# Designing a nanobody against a LytTR family protein

The target is a LytTR family DNA-binding domain-containing protein from Lactobacillus delbrueckii.

Target sequence: MGDQSCIYTADQKVISSEPLKYWEKQLDSALFGRVSRQYIVAYQHISDLKHNQLYLAGLKQPIQLPRRQVKAVEAAWLDYLRFYAQPL

Starting nanobody, numbered sequentially along its chain: QVQLVESGGGLVQAGGSLRLSCAASGSIIRIHEMGWYRQAPGKQRELVAAITSLDTIEYADSVKGRFTISRDNAKNTVYLQMNSLKPGDTAVYYCNLIAKVRDRHQNYWGQGTQVTVSS

Computed backbone of the complex, before any changes:
């Protein structure tokens, strides 16, 4: 009965009966990433990563990342920024 | 407005050393990554080295053990120490900055500095 998942977008929190593994397969991995057992985030909405705390635009409280995942999340987010945050 | 000022390029003989510097200035809220890319004539721009705000460092395989990236957070400056230079290191080296500016993440590039390694 632990099949519910949450997906954060800019405008909505989506609750689904599908597990996060299902959504991880459906979402574009260059744009979305699983950051913990409980969360998939859009890289576009990450405002900062300090230590093990992931800050999202529009959320008051950061998501605390498992220590072992910090480097992987950083790498994926910076890869997104290198590709999608190009200067005009 | 953000500006990147590069220095330290030039002509050097094979086996020699150079140190590049890049200082970022302007209304920067937070630097996420600084680094160096290079582009030789007729080739695509390639990563040389990058360092993140969490001190994660990445090097291209071709420069590992010869180049060292470092930064001075107080000066918003990144350095590239290039030792044991080879003619194949000849390229224009570009400073790269990924930073939060106002409410957006932006990817900035320097003007480039020429490094020429003679045989």

Every structure and binding outcome here is a prediction from modelling, not a measurement.

## H32Y and E33S

In the binder's CDR1, H32 touches target D48 and W77, while E33 touches target L78 and salt-bridges R82. Does binding fall with H32Y and E33S?

No, predicted binding rises, and this variant becomes the incumbent, the best design so far. Y32 adds a hydrogen bond to D48, and both S33 and binder Y37 hydrogen-bond to R82. These bonds may outweigh lost salt bridges, though neither replacement can be credited alone.

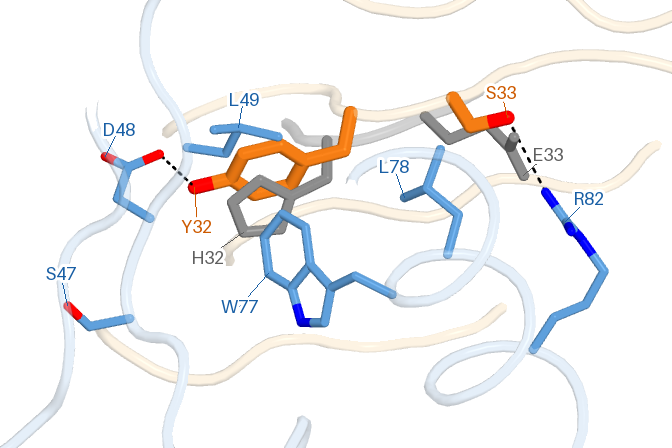
H32Y and E33S near target D48, W77 and R82, with old side chains gray, new ones orange and target residues blue. The close-ups each come from a single predicted structure, whose polar contacts are dashed; only those that persist from model to model count as bonds in the text.

## S33E and H105N

Binder S33 hydrogen-bonds to target R82; H105, in CDR3, lies against target S47, W77 and L81. Do S33E and H105N improve binding?

No, predicted binding worsens. E33 regains its salt bridge, while N105 bonds to the target backbone but stops packing against S47. Asparagine may fill this spot less well than a ring.

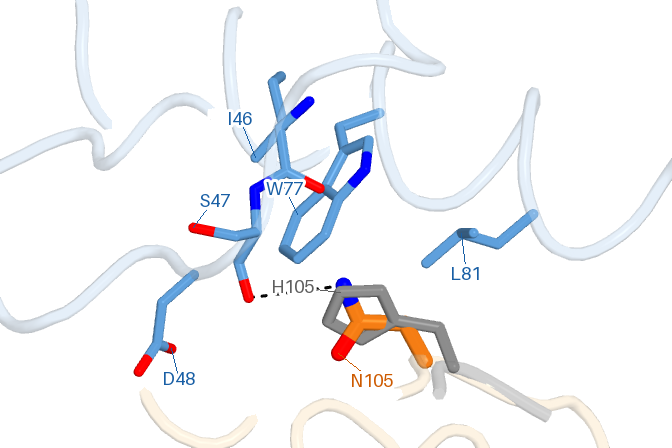
H105N beside target S47, W77 and L81.

## L54F and N96Q

Binder L54, in CDR2, touches target L49 and E74; N96, in CDR3, hydrogen-bonds to target R82. Do L54F and N96Q hurt?

Yes, modelled binding suffers. F54 reaches more residues, but Q96 loses the R82 bond and binder T56 loses its bond to E74. Extra bulk apparently cannot repay those losses.

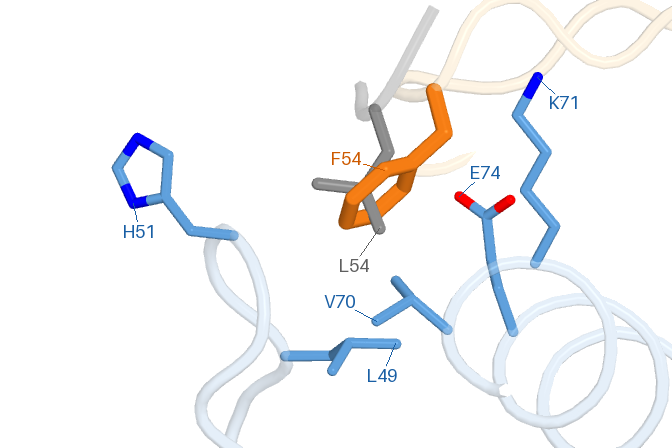
L54F among target L49, H51, V70 and E74.

## E58D and Q106A

Neither E58 in the binder's CDR2 nor Q106 in CDR3 touches the target steadily. Do E58D and Q106A damage the interface?

No, binding is predicted to benefit, and this becomes the incumbent. A106 nestles against target P87 and L88, and binder V101, N107 and Y108 gain contacts along that terminal loop. D58 makes no lasting contact, so alanine's snug fit is the likelier cause.

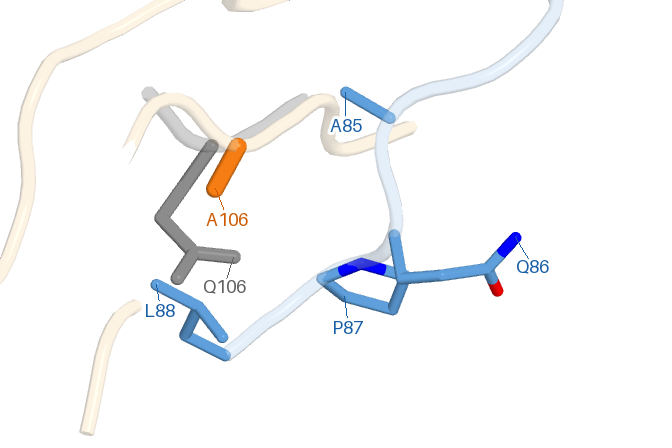
Q106A beside target P87 and L88.

## Y32E and N107M

Binder Y32 contacts target D48 and W77; binder N107 bonds to the backbone of target R82. With Y32E and N107M, is binding better, worse or the same?

Far worse, by prediction, and no reliable binding pose emerges. Glutamate may repel D48, and methionine lacks asparagine's hydrogen-bonding amide.

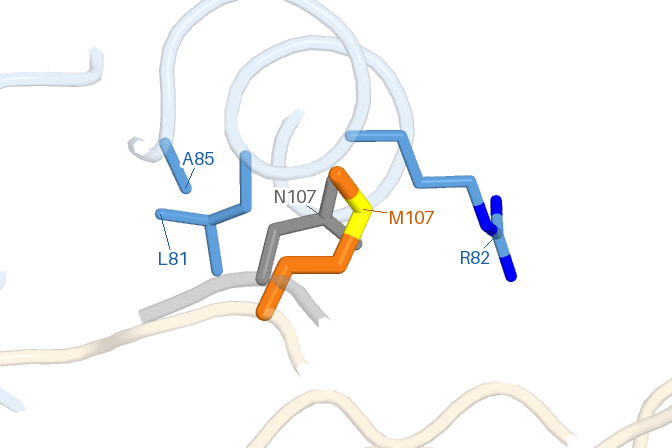
N107M near target R82 and A85.

## I98Q and N107M

In the binder's CDR3, I98 rests on target L78, L81 and R82, and N107 on R82 and A85. Would I98Q and N107M give a firmer hold?

No, the predicted hold is far weaker, with no dependable pose. Polar glutamine may suit the leucines poorly, although N107M could explain both this result and the previous one.

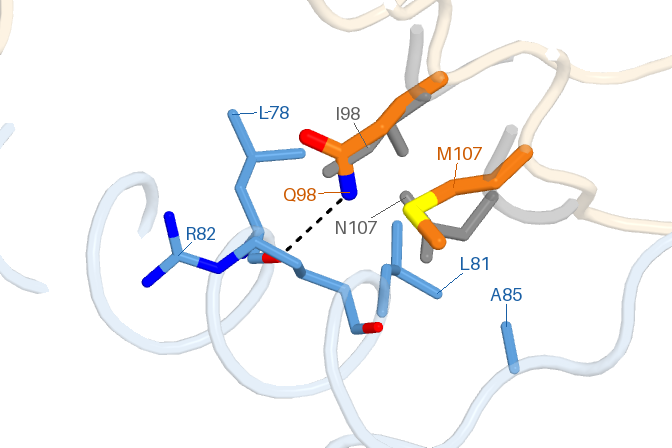
I98Q and N107M near target L78, L81 and R82.

## L54F and I98L

Binder L54 touches target L49, K50 and E74; binder I98 covers target L78, L81 and R82. Does binding drop after L54F and I98L?

Yes, predicted binding drops. L98 keeps the same partners, while F54 reaches target H51 and V70. Binder T56 again loses its E74 bond, suggesting that the ring displaces CDR2.

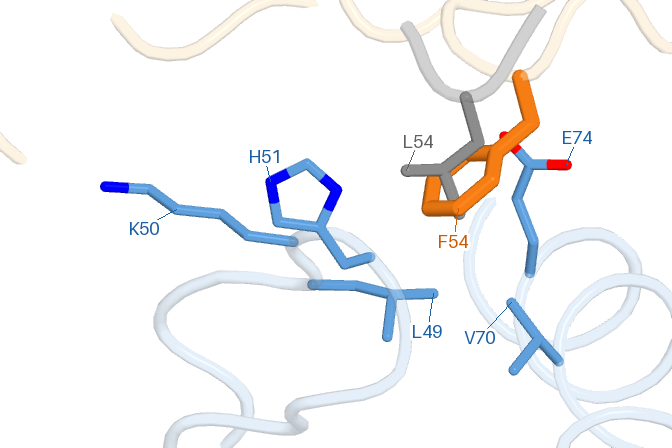
L54F near target L49, H51, V70 and E74.

## R30T and V101I

Binder R30, in CDR1, salt-bridges target D48; V101, in CDR3, touches target L88. Do R30T and V101I strengthen binding?

No, computed binding weakens. Neither new residue holds a steady contact, so the lost charge pair, a looser grip on the terminal loop, or both may be responsible.

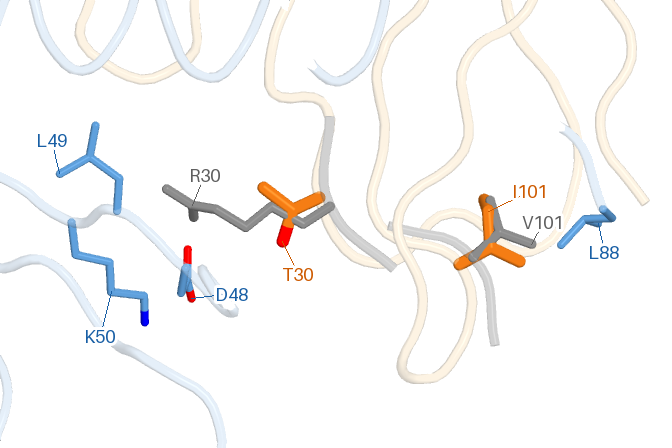
R30T and V101I with target D48 and L88.

## Y32H and A106Q

Binder Y32 hydrogen-bonds to target D48, and binder A106 fits against target P87 and L88. Is there a cost to reverting both, with Y32H and A106Q?

Yes, predicted binding suffers greatly. H32 retains only target W77, and Q106 merely grazes L88. This suggests that tyrosine, alanine or both contributed to the earlier gains.

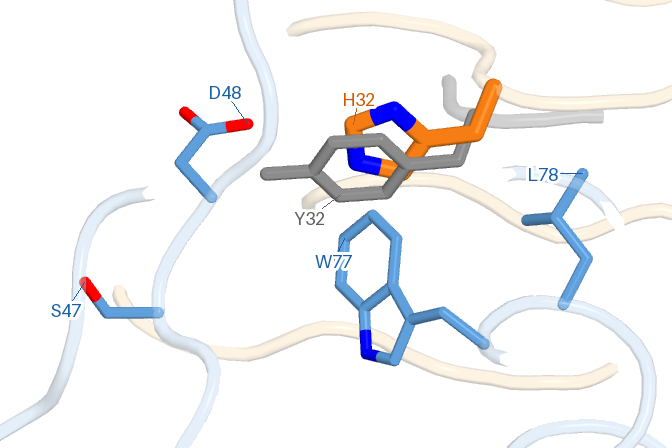
Y32H beside target D48 and W77.

## T56R and I98L

Binder T56, in CDR2, hydrogen-bonds to target E74; binder I98 sits on target L78, L81 and R82. Do T56R and I98L harm the interface?

No, binding is expected to hold about level, and the incumbent stays. R56 salt-bridges E74 and touches target K71 and A75, while L98 keeps isoleucine's partners. Each plausibly preserves its predecessor's role.

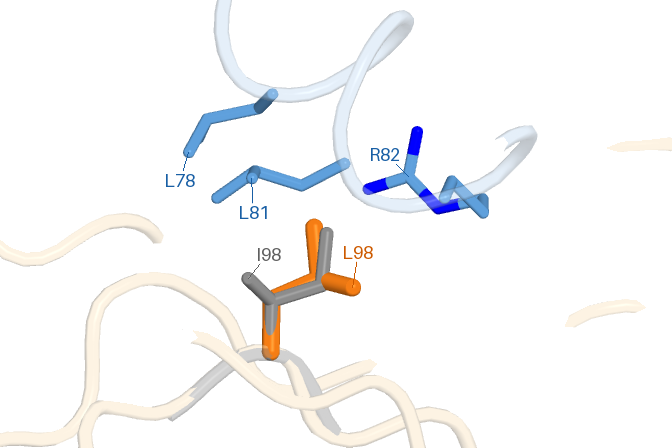
I98L against target L78, L81 and R82.

## V101I and R104F

V101 and R104, in the binder's CDR3, both touch target L88. Do V101I and R104F beat, match or trail the incumbent?

They trail it by far in predicted binding. F104 still meets L88, but I101 disengages, and binder N107 and Y108 lose terminal-loop contacts. Shape seems to matter more here than added hydrophobicity.

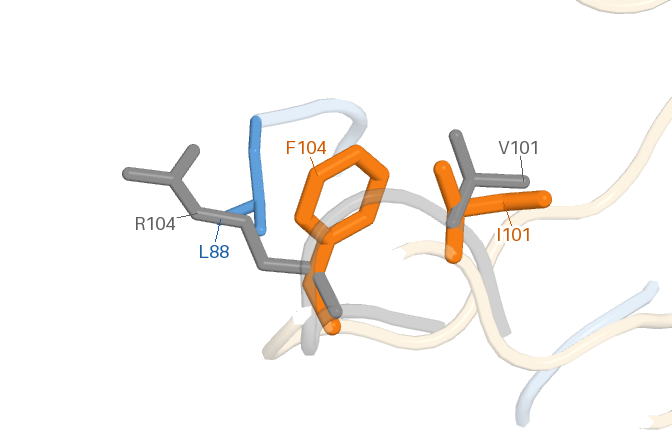
V101I and R104F around target L88.

## R102S and A106G

In the binder's CDR3, R102 only brushes target L88, while A106 presses against P87 and L88. Would R102S and A106G tighten the grip?

No, the modelled grip loosens. S102 has no stable contact, and G106 just skims target A85 and Q86. Losing alanine's methyl group probably costs packing and adds flexibility.

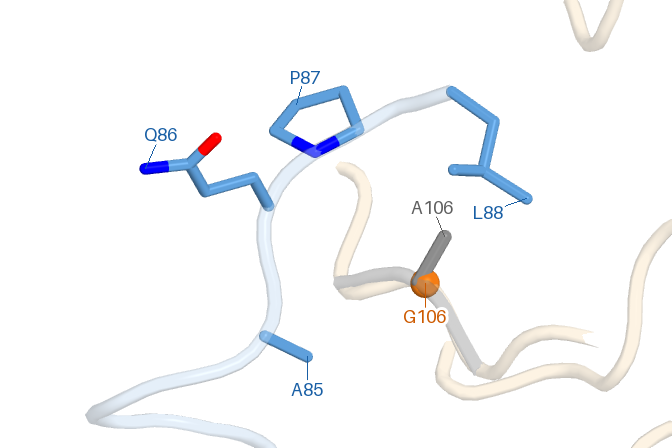
A106G beside target A85 through L88.

## L54H and N96V

Binder L54 lies against target L49, K50 and E74; binder N96 hydrogen-bonds to target R82. Does binding decline with L54H and N96V?

Yes, predicted binding declines sharply. H54 hydrogen-bonds to E74 and the target's H51 backbone, but V96 loses R82 and binder T56 loses E74. The new bonds apparently cannot substitute for the old.

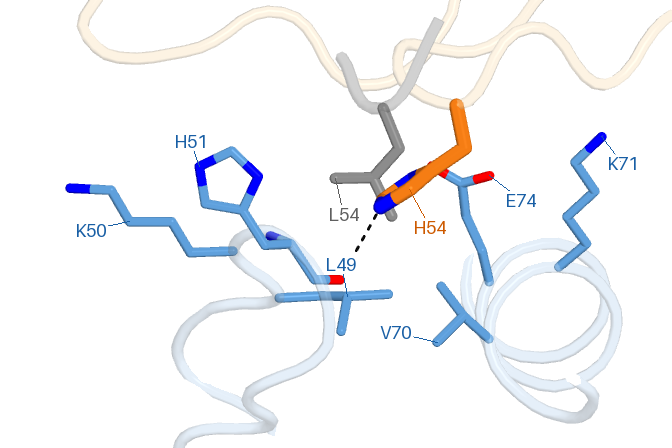
L54H near target L49, H51 and E74.

## T52S and R104N

Binder T52, in CDR2, hydrogen-bonds to target E74 and rests against E74 and L78; binder R104 touches target L88. Do T52S and R104N help?

No, computed binding is far worse. S52 keeps the bond but loses the packing, probably for want of threonine's methyl. N104 still touches L88, yet binder Y108 releases the terminal loop, so either site could contribute.

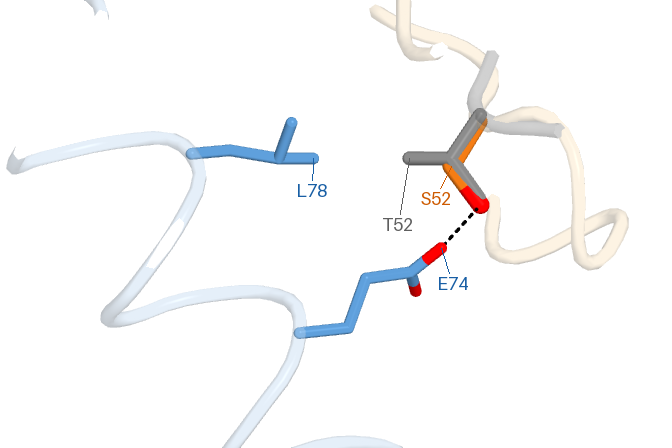
T52S beside target E74 and L78.

## Y32S and K100Q

Binder Y32 engages target D48 and W77; K100, in CDR3, bonds to the backbone of target S47. Do Y32S and K100Q hurt binding?

Yes, badly, the prediction says. S32 scarcely reaches target L78, and Q100 makes no steady contact. Both side chains may be too short for their former partners.

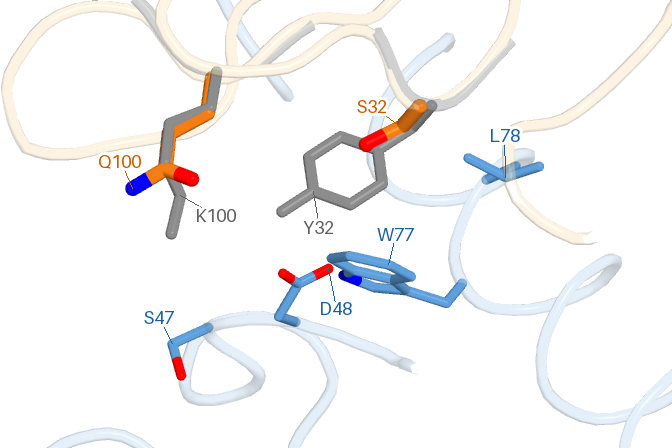
Y32S and K100Q near target S47, D48 and W77.

## T56I and Y108P

Binder T56 bonds to target E74; Y108, in CDR3, touches target P87 and bonds to L88's backbone. Do T56I and Y108P damage the interface?

Yes, binding is expected to suffer severely, and the binder cannot be placed with confidence. Isoleucine has no hydroxyl for E74, and proline may distort CDR3.

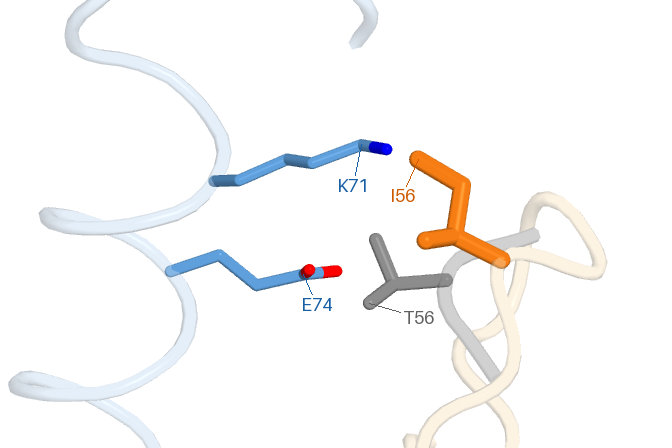
T56I near target K71 and E74, with the variant laid onto the incumbent's pose.

## T52K and I98R

Binder T52 contacts target E74 and L78; binder I98 contacts target L78, L81 and R82. Do T52K and I98R leave binding better, worse or unchanged?

Predicted binding is far worse, without a trustworthy pose. Long, charged side chains may crowd the leucine patch, and R98 may repel R82.

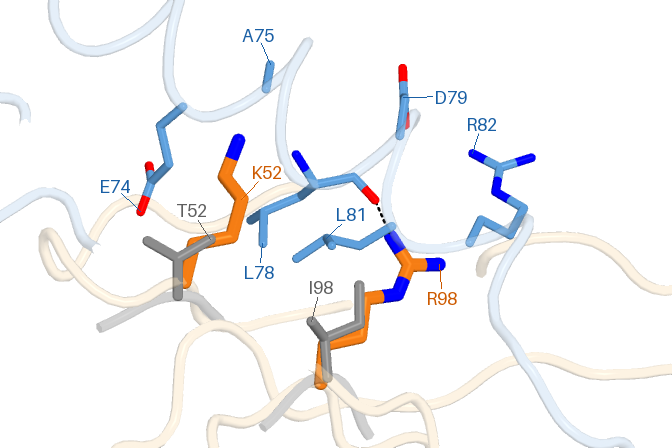
T52K and I98R near target E74, L78 and R82.

## L54F and A106G

Binder L54 meets target L49, K50 and E74; binder A106 meets target P87 and L88. Would the binder hold more firmly with L54F and A106G?

No, far less firmly in the model. F54 reaches target H51 and V70, G106 only grazes target Q86, and binder T56 and N96 lose their hydrogen bonds. Disturbances at two sites may add up.

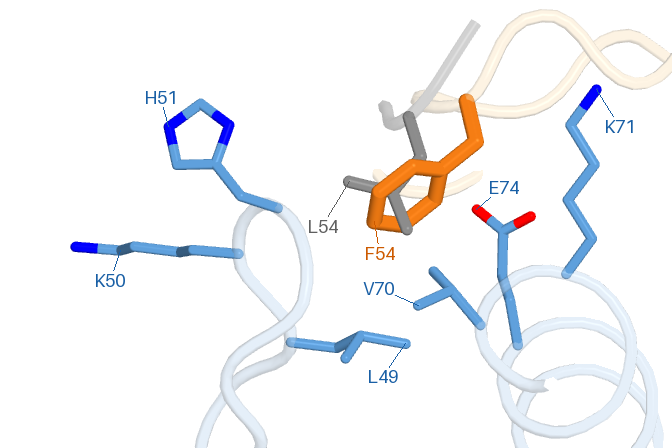
L54F among target L49, H51, V70 and E74.

## The final design and what the target wants

The best design carries H32Y, E33S, E58D and Q106A. It is predicted to bind far better than the start, with moderate confidence in its modelled interface.

Final sequence: QVQLVESGGGLVQAGGSLRLSCAASGSIIRIYSMGWYRQAPGKQRELVAAITSLDTIDYADSVKGRFTISRDNAKNTVYLQMNSLKPGDTAVYYCNLIAKVRDRHANYWGQGTQVTVSS

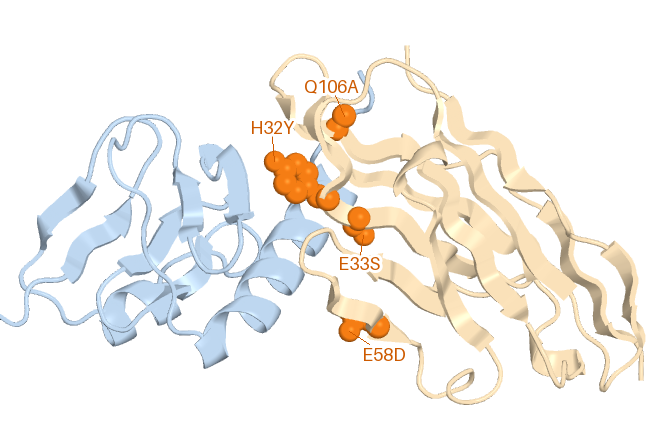
The final complex, with the target pale blue, the binder pale orange and the side chains changed from the start as orange spheres.

Because replacements came in pairs, preferences at single positions are inferences. Around target S47, D48 and W77, the predictions favor a binder with a hydrogen-bonding aromatic, Y32, supported by R30, K100 and H105. Along the target helix, they favor hydrogen-bond donors for E74 at binder positions 52 (threonine) and 56 (threonine or arginine), leucine at 54, and isoleucine or leucine at 98. Target R82 is met by polar groups from binder Y37, N96 and N107. At the target's terminal loop, they favor a small methyl side chain, binder A106, flanked by V101, R104 and Y108.

The predictions disfavor binder variants with rings at 54, polar or charged residues at 98, a short or acidic residue at 32, methionine at 107, or glycine or glutamine at 106. Above all, they favor a close fit that keeps polar partners on target D48, E74 and R82.